Student: The target is the nickel-responsive transcriptional regulator NikR, from Pseudomonadota, possibly just one domain of it: MQRITISIDDDLLDTIDRLSARRGYASRSEALRDIVREAVTREQSAEAEDAPCLATLTYVYEHETRDLASRLTRAQHHRHDLSVATLHVHVDEHECLEVAVLKGSVREVTTFADGVTTQRGVRLGALQIVPAVGHAGHAHDHQT

The starting design is a 91-residue minibinder: RDGEVEIDMSNKQLLKLLESDDEDDRLERFLRILEGDGFSDFFRDAFPELFDDFSEDQIIRVFKNVLKKLLDFIRKNKDGDFRFTLRLRFQ

Structure prediction before any mutation:
Amino acid sequence: MQRITISIDDDLLDTIDRLSARRGYASRSEALRDIVREAVTREQSAEAEDAPCLATLTYVYEHETRDLASRLTRAQHHRHDLSVATLHVHVDEHECLEVAVLKGSVREVTTFADGVTTQRGVRLGALQIVPAVGHAGHAHDHQT
Amino acid sequence: RDGEVEIDMSNKQLLKLLESDDEDDRLERFLRILEGDGFSDFFRDAFPELFDDFSEDQIIRVFKNVLKKLLDFIRKNKDGDFRFTLRLRFQ
């Protein structure tokens, strides 16, 4: 472990001390190390989530549930910019299978999929992501 | 071209297109359509922007997965009377 000395203004140091008291750090050095670690992790995760992707979202839902079918339709209409293709199977009078092909950032696609698959009455939700050619999103998770 | 193409058919109509009574043979025929040069040319014409960010193999794999899910459903529900709609949205 290397040691460094830094100059820091009084207002920023007070902020660090208040945060340390709230989170229970044993020292200022521990607080600073954790703050730096969190910032680096957040920046690397944001870059991966901004990457373009192609994805499939699969789910089954009961279309006669009055509010559910309306909410799913509005969600897809609200984000029609993500939609490339939709396979819709009318299973019977009660259930539908939907497979949506989405194109957007990983963040946009994941947020949309979470909004759909957490609805009550939606089951068998699965999201498969194919990131764009270039920087592989999974690689940054191994940089620690 | 117009922003959307819709295909609506029954499971019986799809089975006629595949020209086989054997379920495993139908699945293989369907997957071969996805791997054919005509399918790739169609997607280049319909979705040119996909090829800016994604390789042909990635795009085919995605749509192959979509059709595999449909065929898996048909296999599990072969005695059912159901319909499906495939909607493609062009930019």

How does it sit?

Tutor: All the structures and outcomes here are computed, and none is measured. The binder's strand 2 pairs with a target strand, with R83, T85, R87 and R89 making backbone hydrogen bonds to target H90, H88, T86 and V84. Binder helix 5 covers a largely hydrophobic sheet face, including target L54, L87, V99 and V101, and the loop residue F54 lies against target C53, L54, K103, P131 and A132.

Student: The first trial makes two replacements in the binder, L86F and R87L. What do the old residues do?

Tutor: L86 touches target L87, and R87 pairs with target T86. Predicted affinity is about the same. Both contacts persist without additions, and the start remains the current lead.

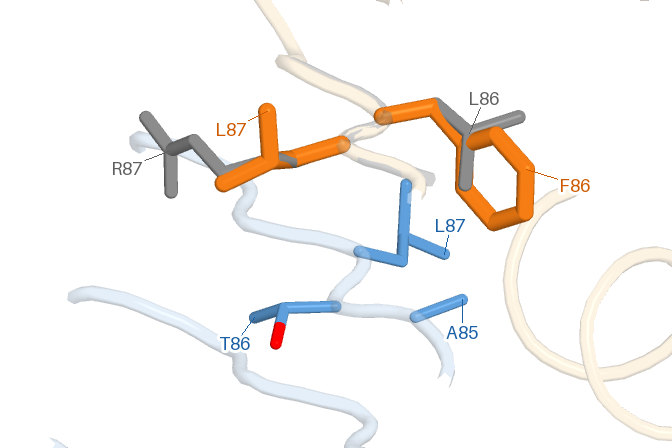
Binder L86F and R87L near target A85, T86 and L87, with old side chains gray, new ones orange and target residues blue. These views use one predicted model apiece and draw its polar contacts as dashes; the text goes by what most predictions agree on, which may be fewer bonds.

Student: What about R87T alone, at that pairing with target T86?

Tutor: Predicted binding hardly moves. Threonine makes the same backbone bond, so the arginine side chain seems dispensable.

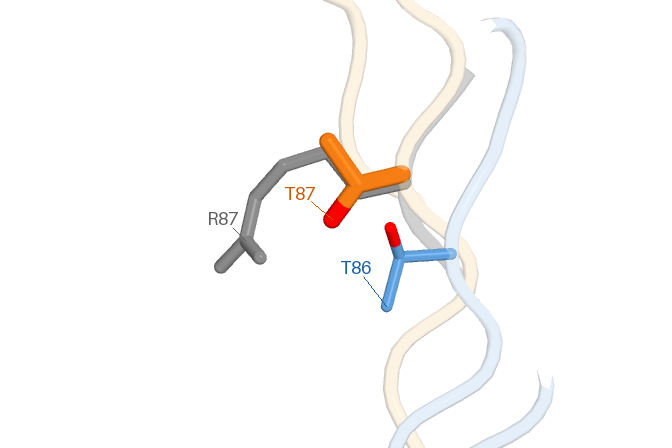
R87T beside target T86.

Student: And R87Q, opposite the same target residue?

Tutor: It is expected to bind about as well as the lead. Glutamine also preserves the pairing, which uses only main-chain atoms.

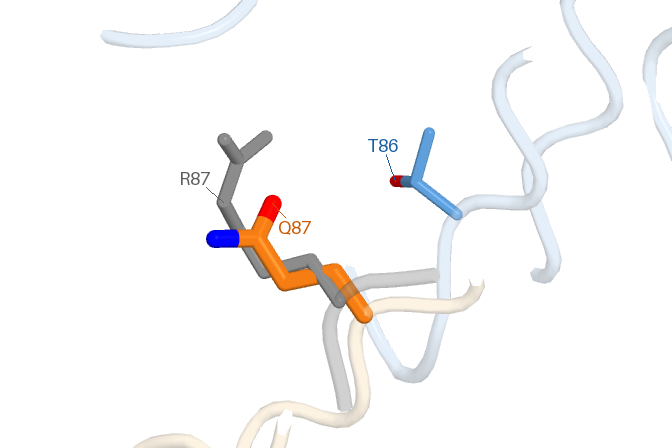
R87Q beside target T86.

Student: Next come F63Y and R89W.

Tutor: F63 rests on target A85 and V101, and R89 pairs with target V84. This design is expected to be a weaker binder. Y63 has no stable contact, and W89 touches target S83 but loses the pairing. A hydroxyl may suit that hydrophobic patch poorly, or tryptophan may disturb the strand; either could be responsible.

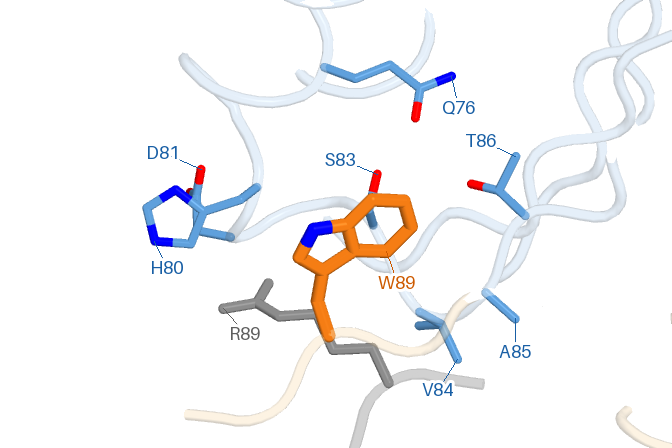
R89W near target H80, S83, V84 and A85.

Student: How do F54Y and K69I fare?

Tutor: F54 is that loop anchor, while K69 hydrogen-bonds to target T58 and touches V99. Together the replacements are predicted to strengthen binding, and this becomes the current lead. Y54 hydrogen-bonds to the backbone of target C53 and G104 and reaches P52, while I69 keeps the V99 contact. Helix 5 gains contacts with target L54, A55 and V130, though binder D53 loses its bond to V133. Both the new polar anchoring and a hydrophobic residue against valine could help.

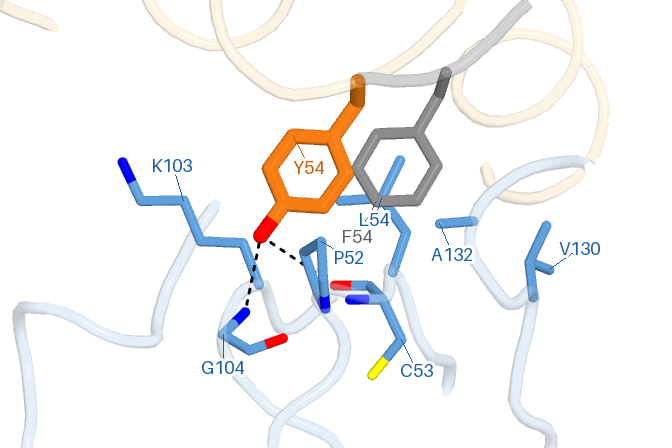
F54Y among target P52, C53, L54, K103 and G104.

Student: What happens with L50R?

Tutor: In the lead, L50 lies against target V84 and K103. Predicted affinity stays roughly level. R50 still touches K103, placing two positive charges close together, apparently at little net cost here.

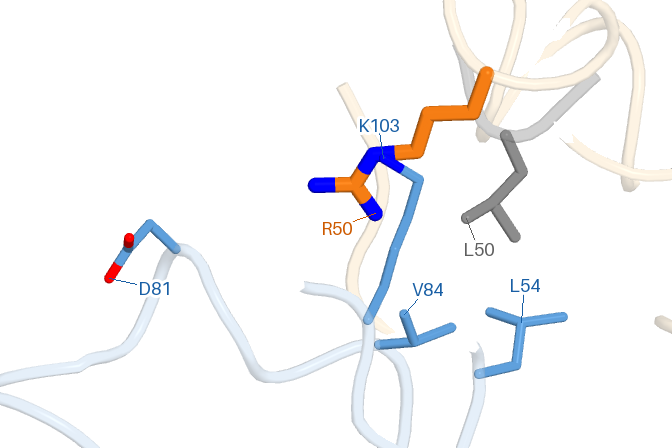
L50R near target V84 and K103.

Student: Then L50D, V66Q and L86F together?

Tutor: L50 touches target V84 and K103, and both V66 and L86 touch target L87. Predicted affinity is far lower. No reliable binding arrangement emerges, so there are no new contacts to read. L86F was tolerated earlier, which casts suspicion on the polar replacements, perhaps glutamine in the hydrophobic center.

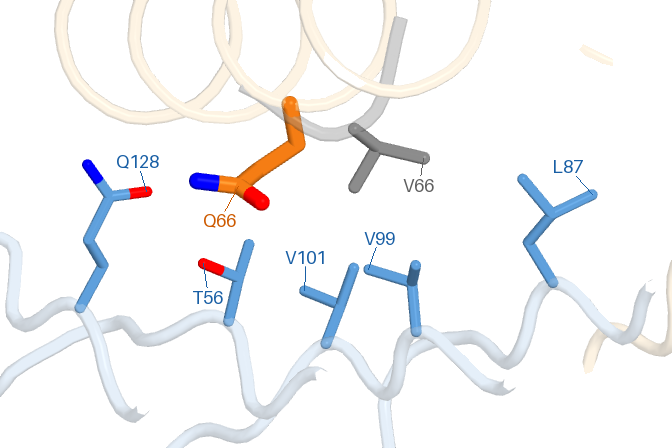
V66Q, with the variant overlaid on the earlier design's pose, near target L87, V99 and V101.

Student: What does T85N do to a residue paired with target H88?

Tutor: It leaves predicted binding essentially unchanged. N85 keeps the backbone bond, which probably matters most there, and R89 adds a hydrogen bond to target S83.

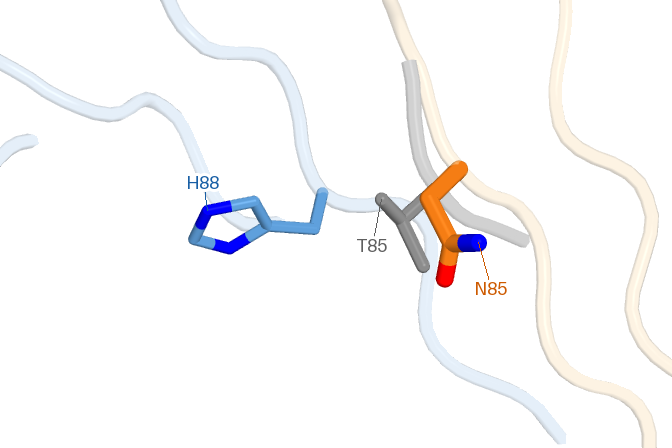
T85N beside target H88.

Student: And R61M with I69H?

Tutor: R61 leans on target V130, and I69 on V99. The pair is predicted to weaken binding. M61 keeps its contact, and H69 hydrogen-bonds to target T58 as lysine did, while Y54 loses touch with P52 and K103. Position 69 may prefer a hydrophobic side chain to that bond, though R61M could also contribute.

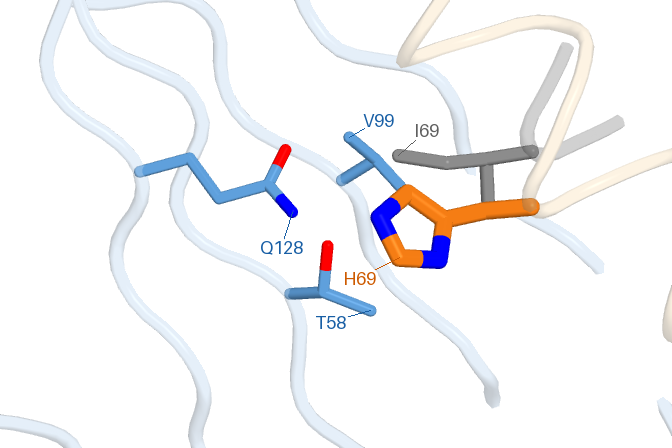
I69H near target T58, V99 and Q128.

Student: What about F82L, R83F and T85Q?

Tutor: F82 only grazes target V89, H90 and V91, while R83 and T85 pair with H90 and H88. The variant is expected to match the lead, more or less. L82 meets V91 and F83 lies against H90. Both pairings survive, which may be why little changes.

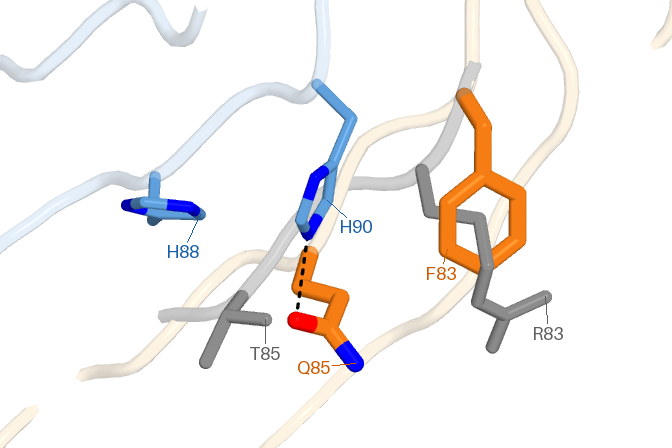
T85Q and R83F beside target H88 and H90.

Student: Now L70F and L86M, whose leucines both touch target L87?

Tutor: Predicted affinity is similar. Both keep that contact, and F70 reaches target V89 as binder F73 loses it, so one contact seems simply to be traded for another.

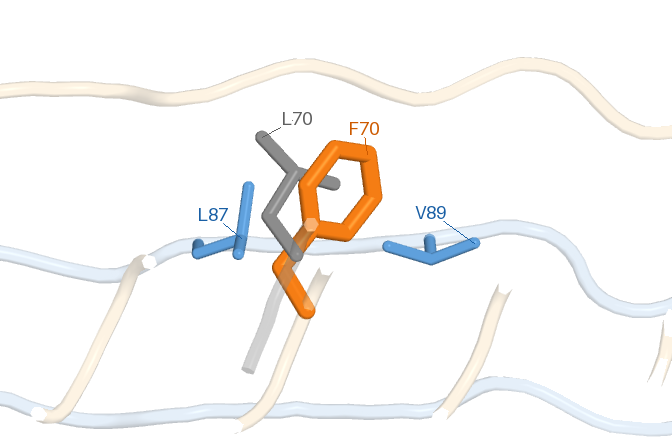
L70F near target L87 and V89.

Student: How about Y54V and R87Q?

Tutor: Y54 bonds to target C53 and G104 and touches P52, L54 and K103; R87 pairs with T86. A weaker binder is expected. V54 retains only L54 and K103, while Q87 still pairs. Since R87Q alone was neutral on the start, losing tyrosine's ring and hydrogen bonds is the likely cause.

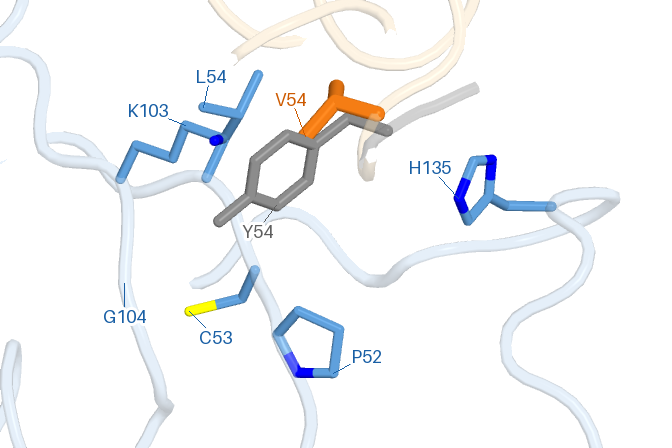
Y54V among target P52, C53, L54, K103 and G104.

Student: Next are D8V, V62L and L70M.

Tutor: D8 has no lasting target contact, V62 sits among target L54, A55, V101 and V130, and L70 touches L87. Predicted affinity is lower. V8 stays away from the target, L62 trades V130 for T56, and M70 adds V89, while Y54 loses P52 and K103. The larger residue at 62 may shift the helix, but no replacement is isolated.

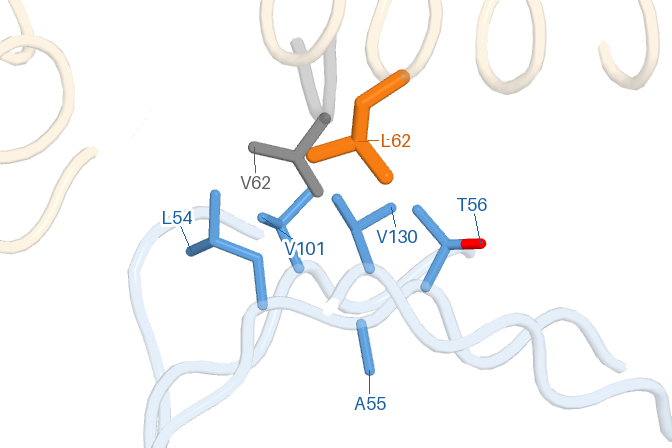
V62L among target L54, A55, T56, V101 and V130.

Student: And F82M, L86M and R89F?

Tutor: F82 skims target V89, H90 and V91, L86 touches L87, and R89 pairs with V84. This is expected to be a stronger binder, and it becomes the current lead. M82 settles against V89 and V91, and M86 keeps L87. F89 covers target H80, S83, V84 and A85 while retaining the pairing, unlike W89 earlier. That added surface plausibly helps, though the credit belongs to the set.

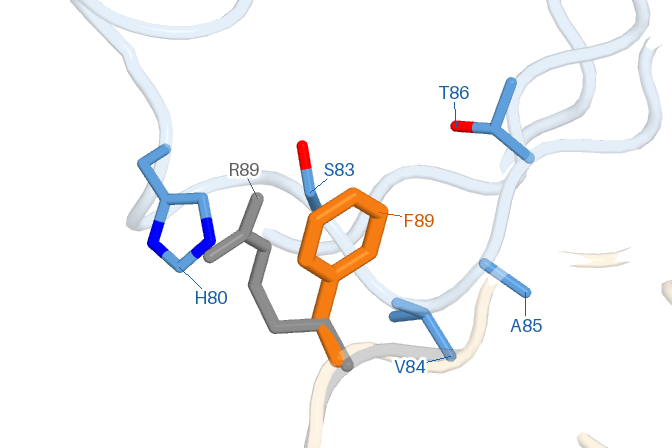
R89F near target H80, S83, V84 and A85.

Student: What about L88W?

Tutor: L88 makes only slight contact with target V84 and A85. The replacement is predicted to strengthen binding and is carried forward in the current lead. W88 rests on A85, binder F63 gains V84, and binder D2 hydrogen-bonds to target H80. The large ring probably fills space that leucine left open.

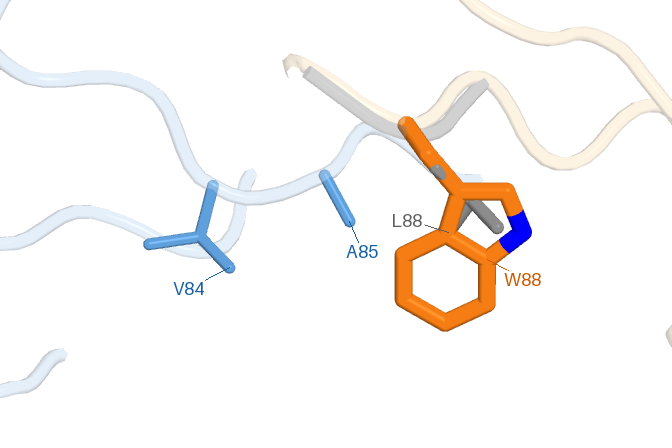
L88W beside target V84 and A85.

Student: What if L50R and R87T are made on this lead?

Tutor: L50 now brushes target L54 and K103, and R87 pairs with T86. Predicted affinity is much lower. T87 still pairs, R50 sits against the like-charged K103, and the contacts D2 and F63 just gained disappear. Repulsion may contribute, but each replacement was neutral on an earlier design, and the contacts don't explain so large a drop.

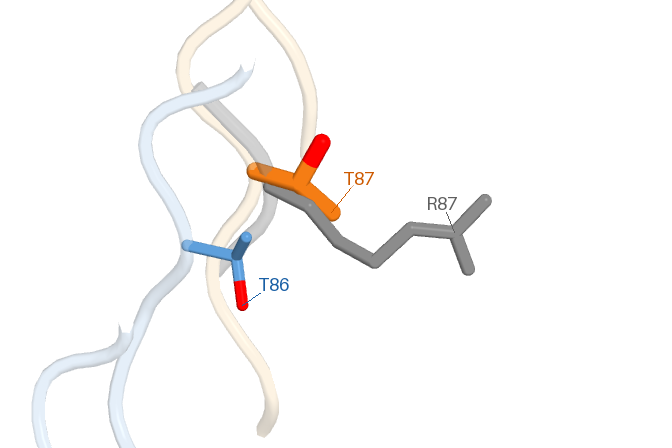
R87T beside target T86.

Student: Then D2N, N65L and R83P?

Tutor: D2 bonds to target H80, N65 lightly touches T56, Q128 and V130, and R83 pairs with and lies against H90. The set is predicted to weaken binding greatly. N2 loses its bond, L65 meets T56 and Q128, P83 no longer pairs, and F63 leaves V84 and A85. Proline lacks a backbone NH, making it a natural suspect, although the others may share the blame.

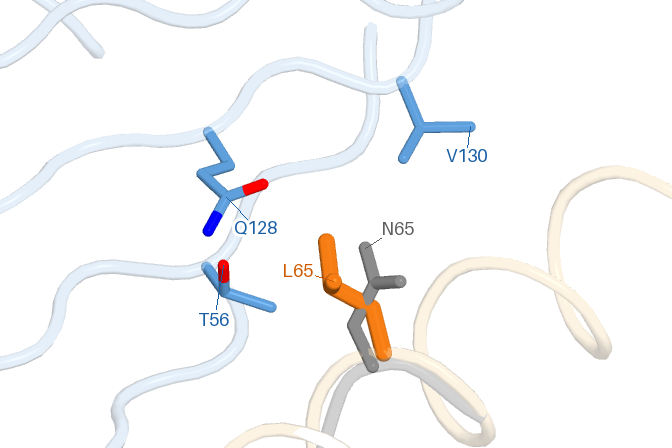
N65L near target T56, Q128 and V130.

Student: And R87T alone on this lead, still opposite target T86?

Tutor: Predicted affinity is about unchanged. The pairing holds, though F63 loses target V84. This suggests that the large drop with L50R and R87T came from R50, alone or in combination.

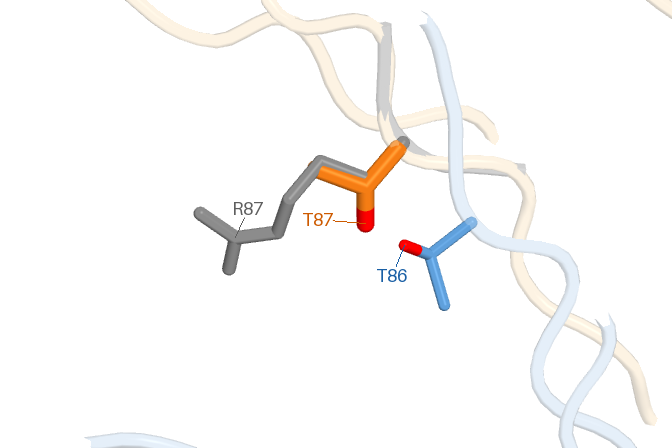
R87T beside target T86.

Student: Which design is best overall?

Tutor: The one carrying F54Y, K69I, F82M, L86M, L88W and R89F. It is expected to be a far stronger binder than the start, and its modelled interface is confident. Its sequence is: RDGEVEIDMSNKQLLKLLESDDEDDRLERFLRILEGDGFSDFFRDAFPELFDDYSEDQIIRVFKNVLKILLDFIRKNKDGDMRFTMRWFFQ

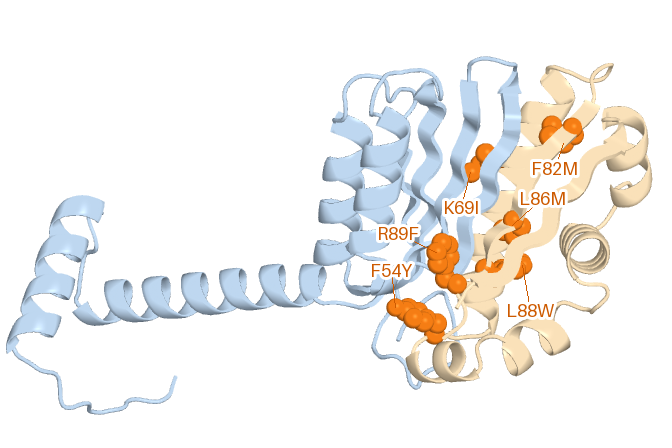
The final complex, with the target pale blue, the binder pale orange and side chains that differ from the start as orange spheres.

Student: So what does this target want from a binder?

Tutor: The predictions favor an unbroken strand pairing through binder positions 83, 85, 87 and 89, with considerable side-chain freedom at 85 and 87. They favor tryptophan at 88 against target A85 and, as part of a set, phenylalanine at 89 with methionines at 82 and 86. In the loop, they favor tyrosine at 54, bonding to the target backbone. Over the sheet, they favor hydrophobic V62, F63, V66, I69, L70 and F73.

The things to avoid are less certain, because they come from combined replacements: proline in the pairing strand, polar groups at 63, 66 or 69, a small residue at 54, extra bulk at 62, and a charge at 50, particularly a positive one beside target K103.